Nanobody design against a DUF4402 domain-containing protein

An isoleucine on a strand of the target, a DUF4402 domain-containing protein from Pseudomonadota, offered the starting nanobody both a backbone to pair with and a side chain to lean on. All structures and outcomes here came from a prediction model rather than from measurement, and real binding may differ.

Target sequence: MKSVVVALIALFTLHLAYNASSATTADISTHNSDQFYDINMEILVSGEITSKPRIILKVGGSGSIELSSDEDNYLIAVQTGSPQIESGEVLVPTSFDFTYETQGEAGKINTRMNLPLGQTVYLGSKTNMDGDVQLNASINVIAEAPKW

Starting nanobody: EVQLQASGGGLVQAGGSLRLSCAASGRTFSSSLMAWFRQAPGKEREFVTAINWDGTLRSYTDSVKGRFTISRDNAKNTVYLEMNSLKPEDTAVYYCATTKGGDDYIFPEDEGYYYWGQGTQVTVSS

Structure prediction before any mutation:
């Protein structure tokens, strides 16, 4: 069973348990039907992970994330489409525009790809004088924004 | 439980600058994603920028990239928005908002932001 189904079942069960003594399952019908993508990325420099940025977008949404330090500046713009089913697998259309400045060099990695759920996928790399810069990503579907 | 006070708005000519502040009081400010949203007359509220707890992650909507800078001072429980090269289309009420927790990500949607300030008016004249 895919993570989307498990998340929905968990939310349904929690909602029912919350309302068990008080009244209604009507809050399920008022649940915001928007789903979100939880997108986790890895930036590698010379084979070592230097950053693990994370962005949460509405399905079909887009956004960007900037990471800045004394030595590095990274910008990742992400665009997403609706989930597609192909041969029993859920795939998410995505576009990643990655711009970096690290170790005195700048570059870009731009990738359009249909991502499977739950797997870290190589998106591309660029060779610099002092080693490669590489981007990986994984994507999952979640039923609502993370809460604490 | 958490109260947010936004300030620093005003009237400025196009090309000018303003610095907004959002001071948090009440419960701990830590582990919260902080964001600025804005709402122009007759328009829906839109995401402007966000910053995580330690400032390592930032996000900007496309129309403000390169002109706006978000920062935070956790010792003062305050988030700042420096706005430069202001344009008439930046005219809006600016609201700061925070989540109830979770700050290891960027979330450029108003869903999930639980605490909201009252807003501060920014007006950019041509």
């Amino acid at each position: 069973m895919k993570s989307v189904v498990v998340a929905l079942i968990a939310l349904f069960t929690l909602h029912l348990a919350y309302n068990a003594s008080s009244a209604t399952t009507a809050d399920i019908s008022t649940h915001n039907s928007d789903q979100f993508y939880d997108i986790n990325m890895e930036i590698l420099v010379s084979g070592e992970i230097t950053s693990k940025p994370r962005i949460i977008l509405k399905v079909g949404g887009s956004g960007s994330i900037e990471l800045s330090s004394d030595e590095d500046n990274y910008l990742i713009a992400v665009q997403t489409g609706s989930p597609q089913i192909e041969s029993g697998e859920v795939l998410v259309p995505t576009s990643f525009d990655f711009t970096y400045e690290t170790q005195g060099e700048a570059g870009k990695i731009n990738t359009r790809m249909n991502l499977p759920l739950g797997q870290t996928v190589y998106l591309g790399s660029k060779t610099n004088m002092d080693g490669d810069v590489q981007l990986n990503a994984s994507i999952n579907v979640i039923a609502e924004a993370p809460k604490w | 439980e958490v109260q947010l006070q936004a300030s620093g708005g005003g009237l400025v000519q196009a090309g000018g600058s303003l610095r907004l502040s959002c001071a948090a009081s009440g419960r701990t400010f830590s582990s919260s994603l902080m964001a600025w949203f804005r709402q122009a007359p007759g328009k829906e509220r839109e995401f402007v920028t966000a910053i995580n707890w330690d400032g390592t992650l930032r996000s900007y909507t496309d129309s403000v990239k390169g002109r706006f800078t978000i920062s935070r001072d956790n010792a003062k429980n305050t988030v700042y928005l420096e706005m430069n090269s202001l344009k008439p289309e930046d005219t809006a009420v600016y609201y700061c908002a925070t989540t109830k927790g979770g700050d290891d990500y960027i979330f450029p949607e108003d869903e999930g932001y639980y605490y909201w300030g009252q807003g501060t008016q920014v007006t950019v004249s041509s």

That isoleucine, target I56, lay against the nanobody's CDR3, while CDR2 ran along target residues S64 to L67. Numbering is sequential along each chain, not by an antibody scheme, and residues belong to the binder unless marked as the target's. The baseline is the best design at each point.

1. E109D shortened an acidic CDR3 side chain that had rested against target K58. The variant scored above the starting design and became the baseline. D109 formed a salt bridge with that lysine and also touched target F36, so the shorter chain probably placed its carboxylate better.

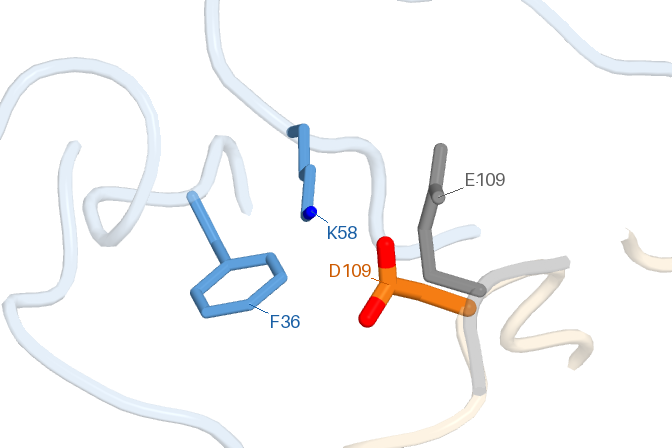
E109D beside target F36 and K58, with the old side chain gray, the new one orange and target residues blue. In every panel, a dashed line is a polar contact in that particular model; the discussion ignores those that don't recur across predictions.

2. Y105D/I106N replaced a tyrosine lying on target R54, I56 and W148, and an isoleucine that touched target I55 and I65 while pairing its backbone with target R54 and I56. The modelled interaction got much weaker. No reliable pose emerged, plausibly because small polar groups suited this largely nonpolar patch poorly, though neither change was tested alone.

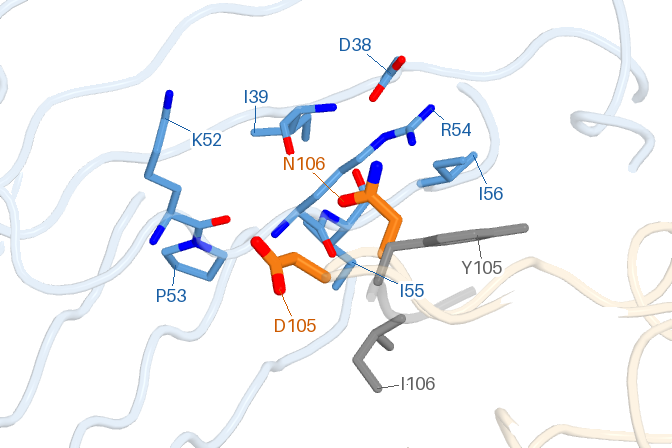
Y105D/I106N laid onto the earlier design's pose, near target R54, I55 and I56.

3. L57V trimmed a CDR2 leucine that sat against target I65 and L67. This variant came out behind in the prediction. Valine reached the same residues, but its shorter, beta-branched side chain may have filled the space less well.

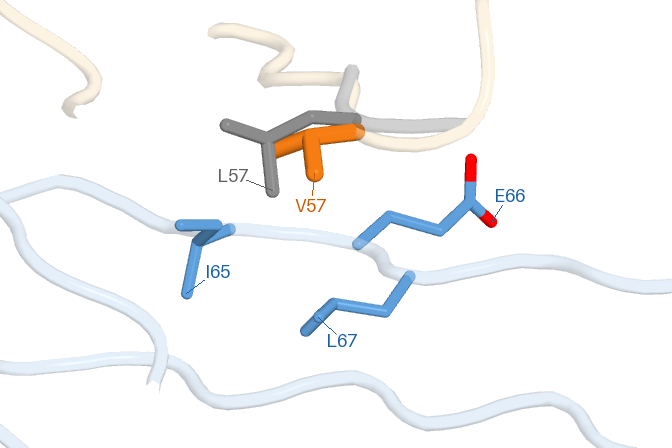
Binder L57V beside target I65, E66 and L67.

4. Y105F/F107E removed the hydroxyl from the tyrosine on target R54, I56 and W148, and put an acid in place of the ring on target F36, I56, A145 and P146. The pair was predicted to bind far more weakly. The nanobody could not be placed with confidence. A charge among nonpolar neighbours seemed the likelier cause, but the lost hydroxyl could not be excluded.

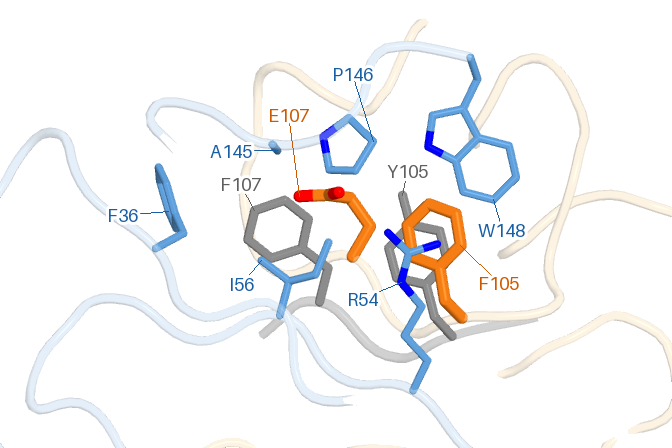
Y105F/F107E with target F36, R54, I56, A145, P146 and W148.

5. G112I added a branched side chain where a CDR3 glycine had only grazed target A145. It scored far below the baseline. I112 settled against target A145 and P146, and binder L57 reached target P53, but T56 lost its backbone hydrogen bond with target S68. The bulk may have strained the loop and shifted the nanobody, outweighing the added contact.

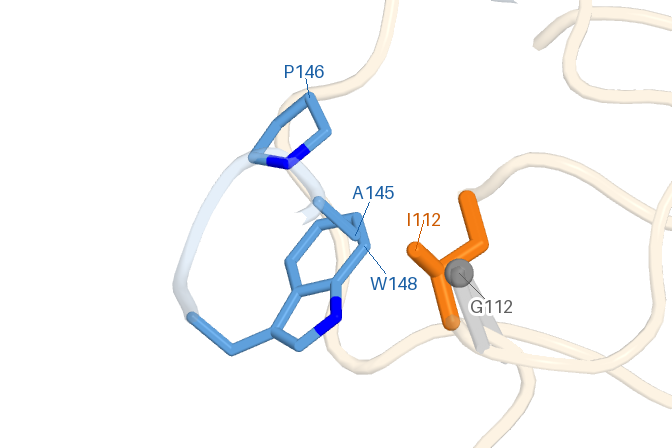
G112I near target A145, P146 and W148.

6. D103I/G112V changed an aspartate with no lasting target contact and the same glycine beside target A145. Together they were expected to hurt greatly, and the model found no dependable pose. This fitted a need for glycine's small size or flexibility at 112, although D103I may have contributed.

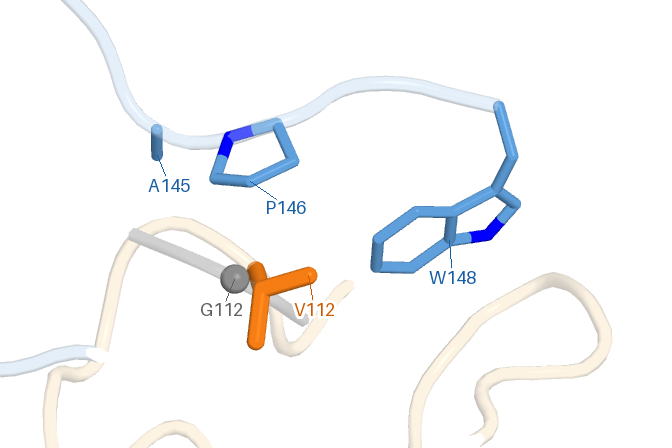
G112V near target A145, P146 and W148.

7. K100R exchanged one positive side chain for another at a CDR3 position that brushed target W148. The prediction was about level, and the baseline kept K100. Arginine made the same marginal contact, which suggested that neither residue did much at the interface.

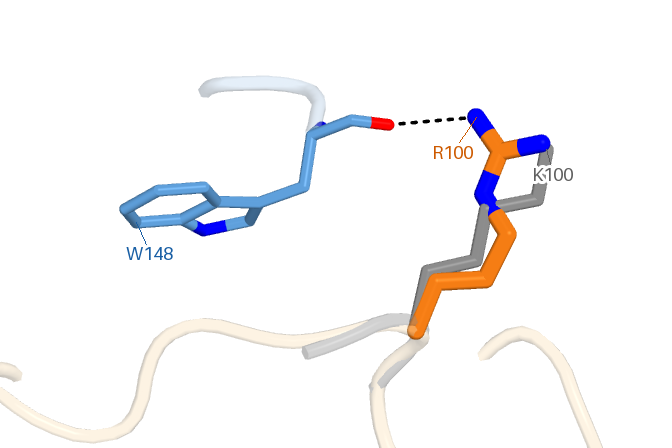
K100R beside target W148.

8. E111M removed the charge from a glutamate that touched target F36 and lay near the similarly negative target D34. The variant came out far behind. Methionine kept the contact with target F36, and D103 gained a salt bridge with target R54. These apparently favorable contacts did not explain the result.

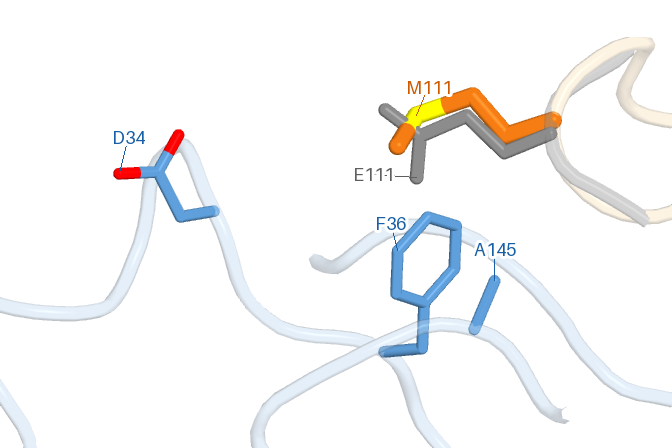
E111M with target D34, F36 and A145.

9. L57R put a long, charged side chain in place of the leucine on target I65 and L67. Predicted binding was much weaker. Arginine still lay against both, so the cost probably came from holding a charge against a hydrophobic surface.

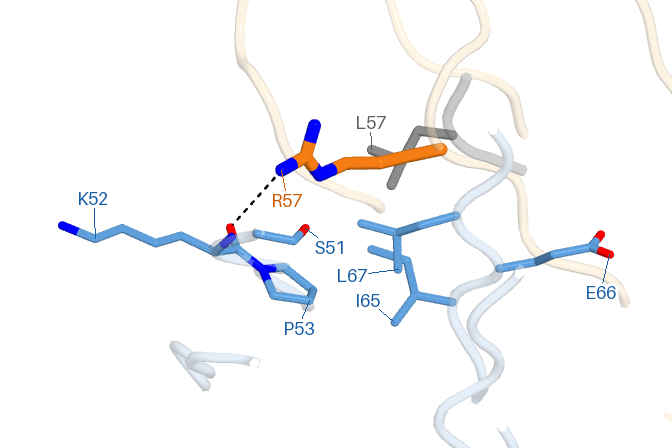
Binder L57R near target P53, I65, E66 and L67.

10. D103G/F107T removed a side chain with no steady partner and put threonine in place of the ring on target F36, I56, A145 and P146. The combination scored far below the baseline. The nanobody adopted a different pose, with T107 hydrogen bonding to the backbone of target R54 and touching target I65, while G103 stayed unengaged. The loop may have rearranged, but the effect could not be assigned to either change.

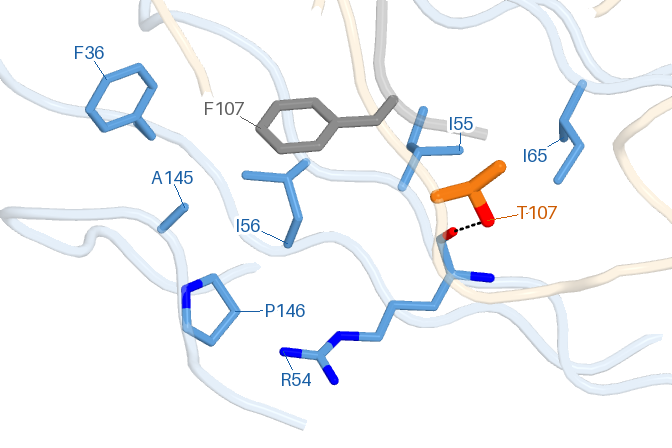
F107T among target F36, R54, I56 and I65.

11. R58Y/D104A altered a CDR2 arginine whose backbone paired with target E66 and a CDR3 aspartate that, in this baseline, only skimmed target R54. The modelled interaction became far weaker, leaving no trustworthy pose. Both changes removed a charge near an opposite one on the target, which may have mattered, but the contacts offered no firm explanation.

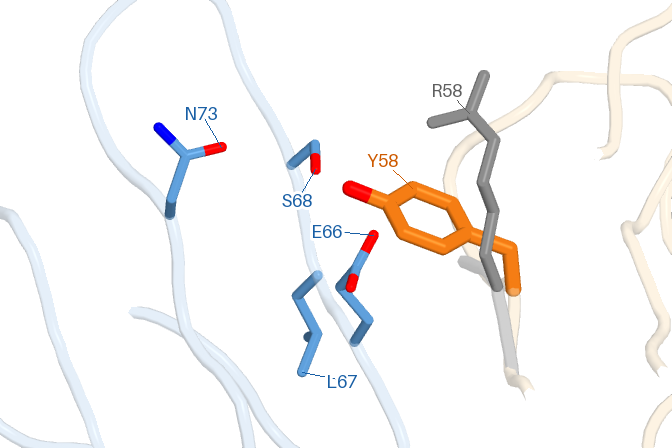
R58Y laid onto the earlier design's pose, near target E66, L67 and S68.

12. T56N/S59G changed two CDR2 residues: T56 paired its backbone with target S68, and S59 hydrogen bonded to the backbone of target S64. The variant fell far behind in the prediction. N56 kept its pairing, but G59 made only faint contact with target S64 and I65. Y60 gained a backbone bond to target S64, while K65 lost its bond to that serine and E111 left target F36. Losing the S59 hydroxyl may have loosened this segment, though T56N could have shared the blame.

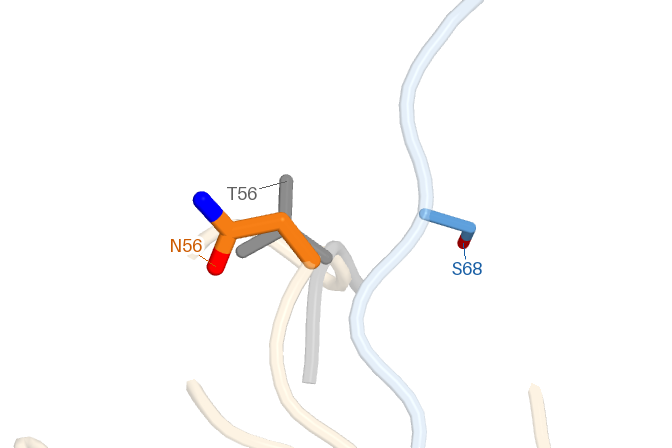
T56N beside target S68.

13. G102D/P108Y replaced a glycine that grazed target W148 and a proline resting on target L57. This variant was predicted to bind more tightly, and both changes joined the baseline. D102 had no stable contact, whereas Y108 lay against target I55, L57 and G63, paired its backbone with target I56 and hydrogen bonded to the backbone of target S64. Packing was lost between I106 and target I55, and between D109 and target K58. Tyrosine supplied a larger surface and the backbone NH that proline lacks, a plausible source of the gain, although it was not tested separately.

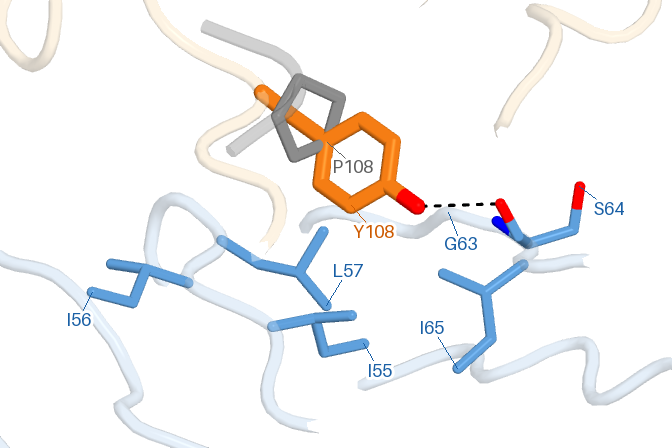
P108Y among target I55, I56, L57, G63 and S64.

14. G101I/Y108D enlarged a glycine at the edge of target W148 and put aspartate in place of the tyrosine engaging target I55, I56, L57, G63 and S64. The changes were expected to hurt severely, and no convincing pose remained. An acid probably suited the tyrosine's mostly nonpolar site poorly, and isoleucine may also have restricted the loop.

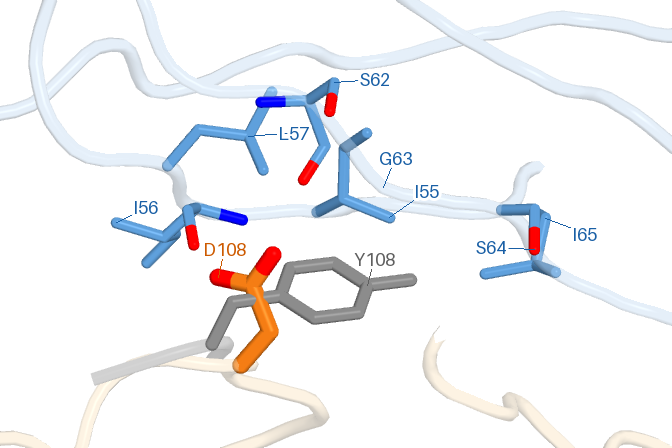
Y108D laid onto the earlier design's pose, near target I55, I56, L57 and S64.

15. F107T, this time alone, replaced the ring on target F36, I56, A145 and P146. It came out ahead in the prediction and was kept. T107 touched only target I56. Elsewhere, I106 regained target I55 and Y60 made a backbone hydrogen bond to target S64, while D109 lost its salt bridge with target K58. A small, strand-favoring residue may have let the loop seat better. The contrast with variant 10 could have reflected either the absence of D103G or the presence of G102D/P108Y.

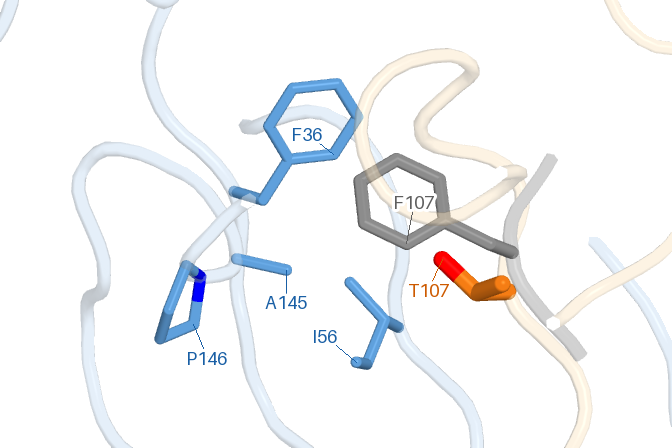
F107T with target F36, I56, A145 and P146.

The best design carried G102D/F107T/P108Y/E109D. It scored far above the starting nanobody, and its interface was predicted with confidence.

Final sequence: EVQLQASGGGLVQAGGSLRLSCAASGRTFSSSLMAWFRQAPGKEREFVTAINWDGTLRSYTDSVKGRFTISRDNAKNTVYLEMNSLKPEDTAVYYCATTKGDDDYITYDDEGYYYWGQGTQVTVSS

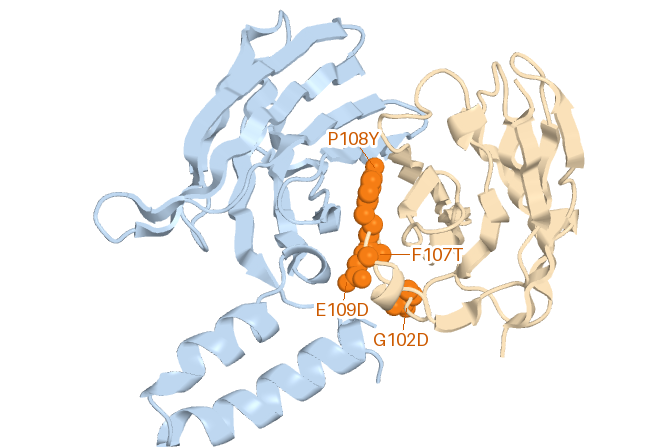
The whole final complex, with the target pale blue, the binder pale orange and side chains that differ from the start as orange spheres.

Overall, the predictions favored a binder that paired its backbone with two target strands: I106 and Y108 along target R54 to I56, and T56 and R58 along target E66 to S68. In CDR3, the preferred arrangement had an aromatic residue at 105, a hydrophobic one at 106 and tyrosine at 108, with a small threonine at 107 in that setting. In CDR2, leucine at 57 covered target I65 and L67 better than valine or arginine, and serine at 59 bonded to the backbone of target S64. At the margin, the model preferred aspartate to glutamate at 109, and glutamate to methionine at 111, where the final design formed a salt bridge with target K147 despite nearby target E144.

The predictions argued against charges at the packing positions 57, 105, 107 and 108, although only the one at 57 was tested alone. They also disfavored branched bulk in place of G112, even where it added contact with the target.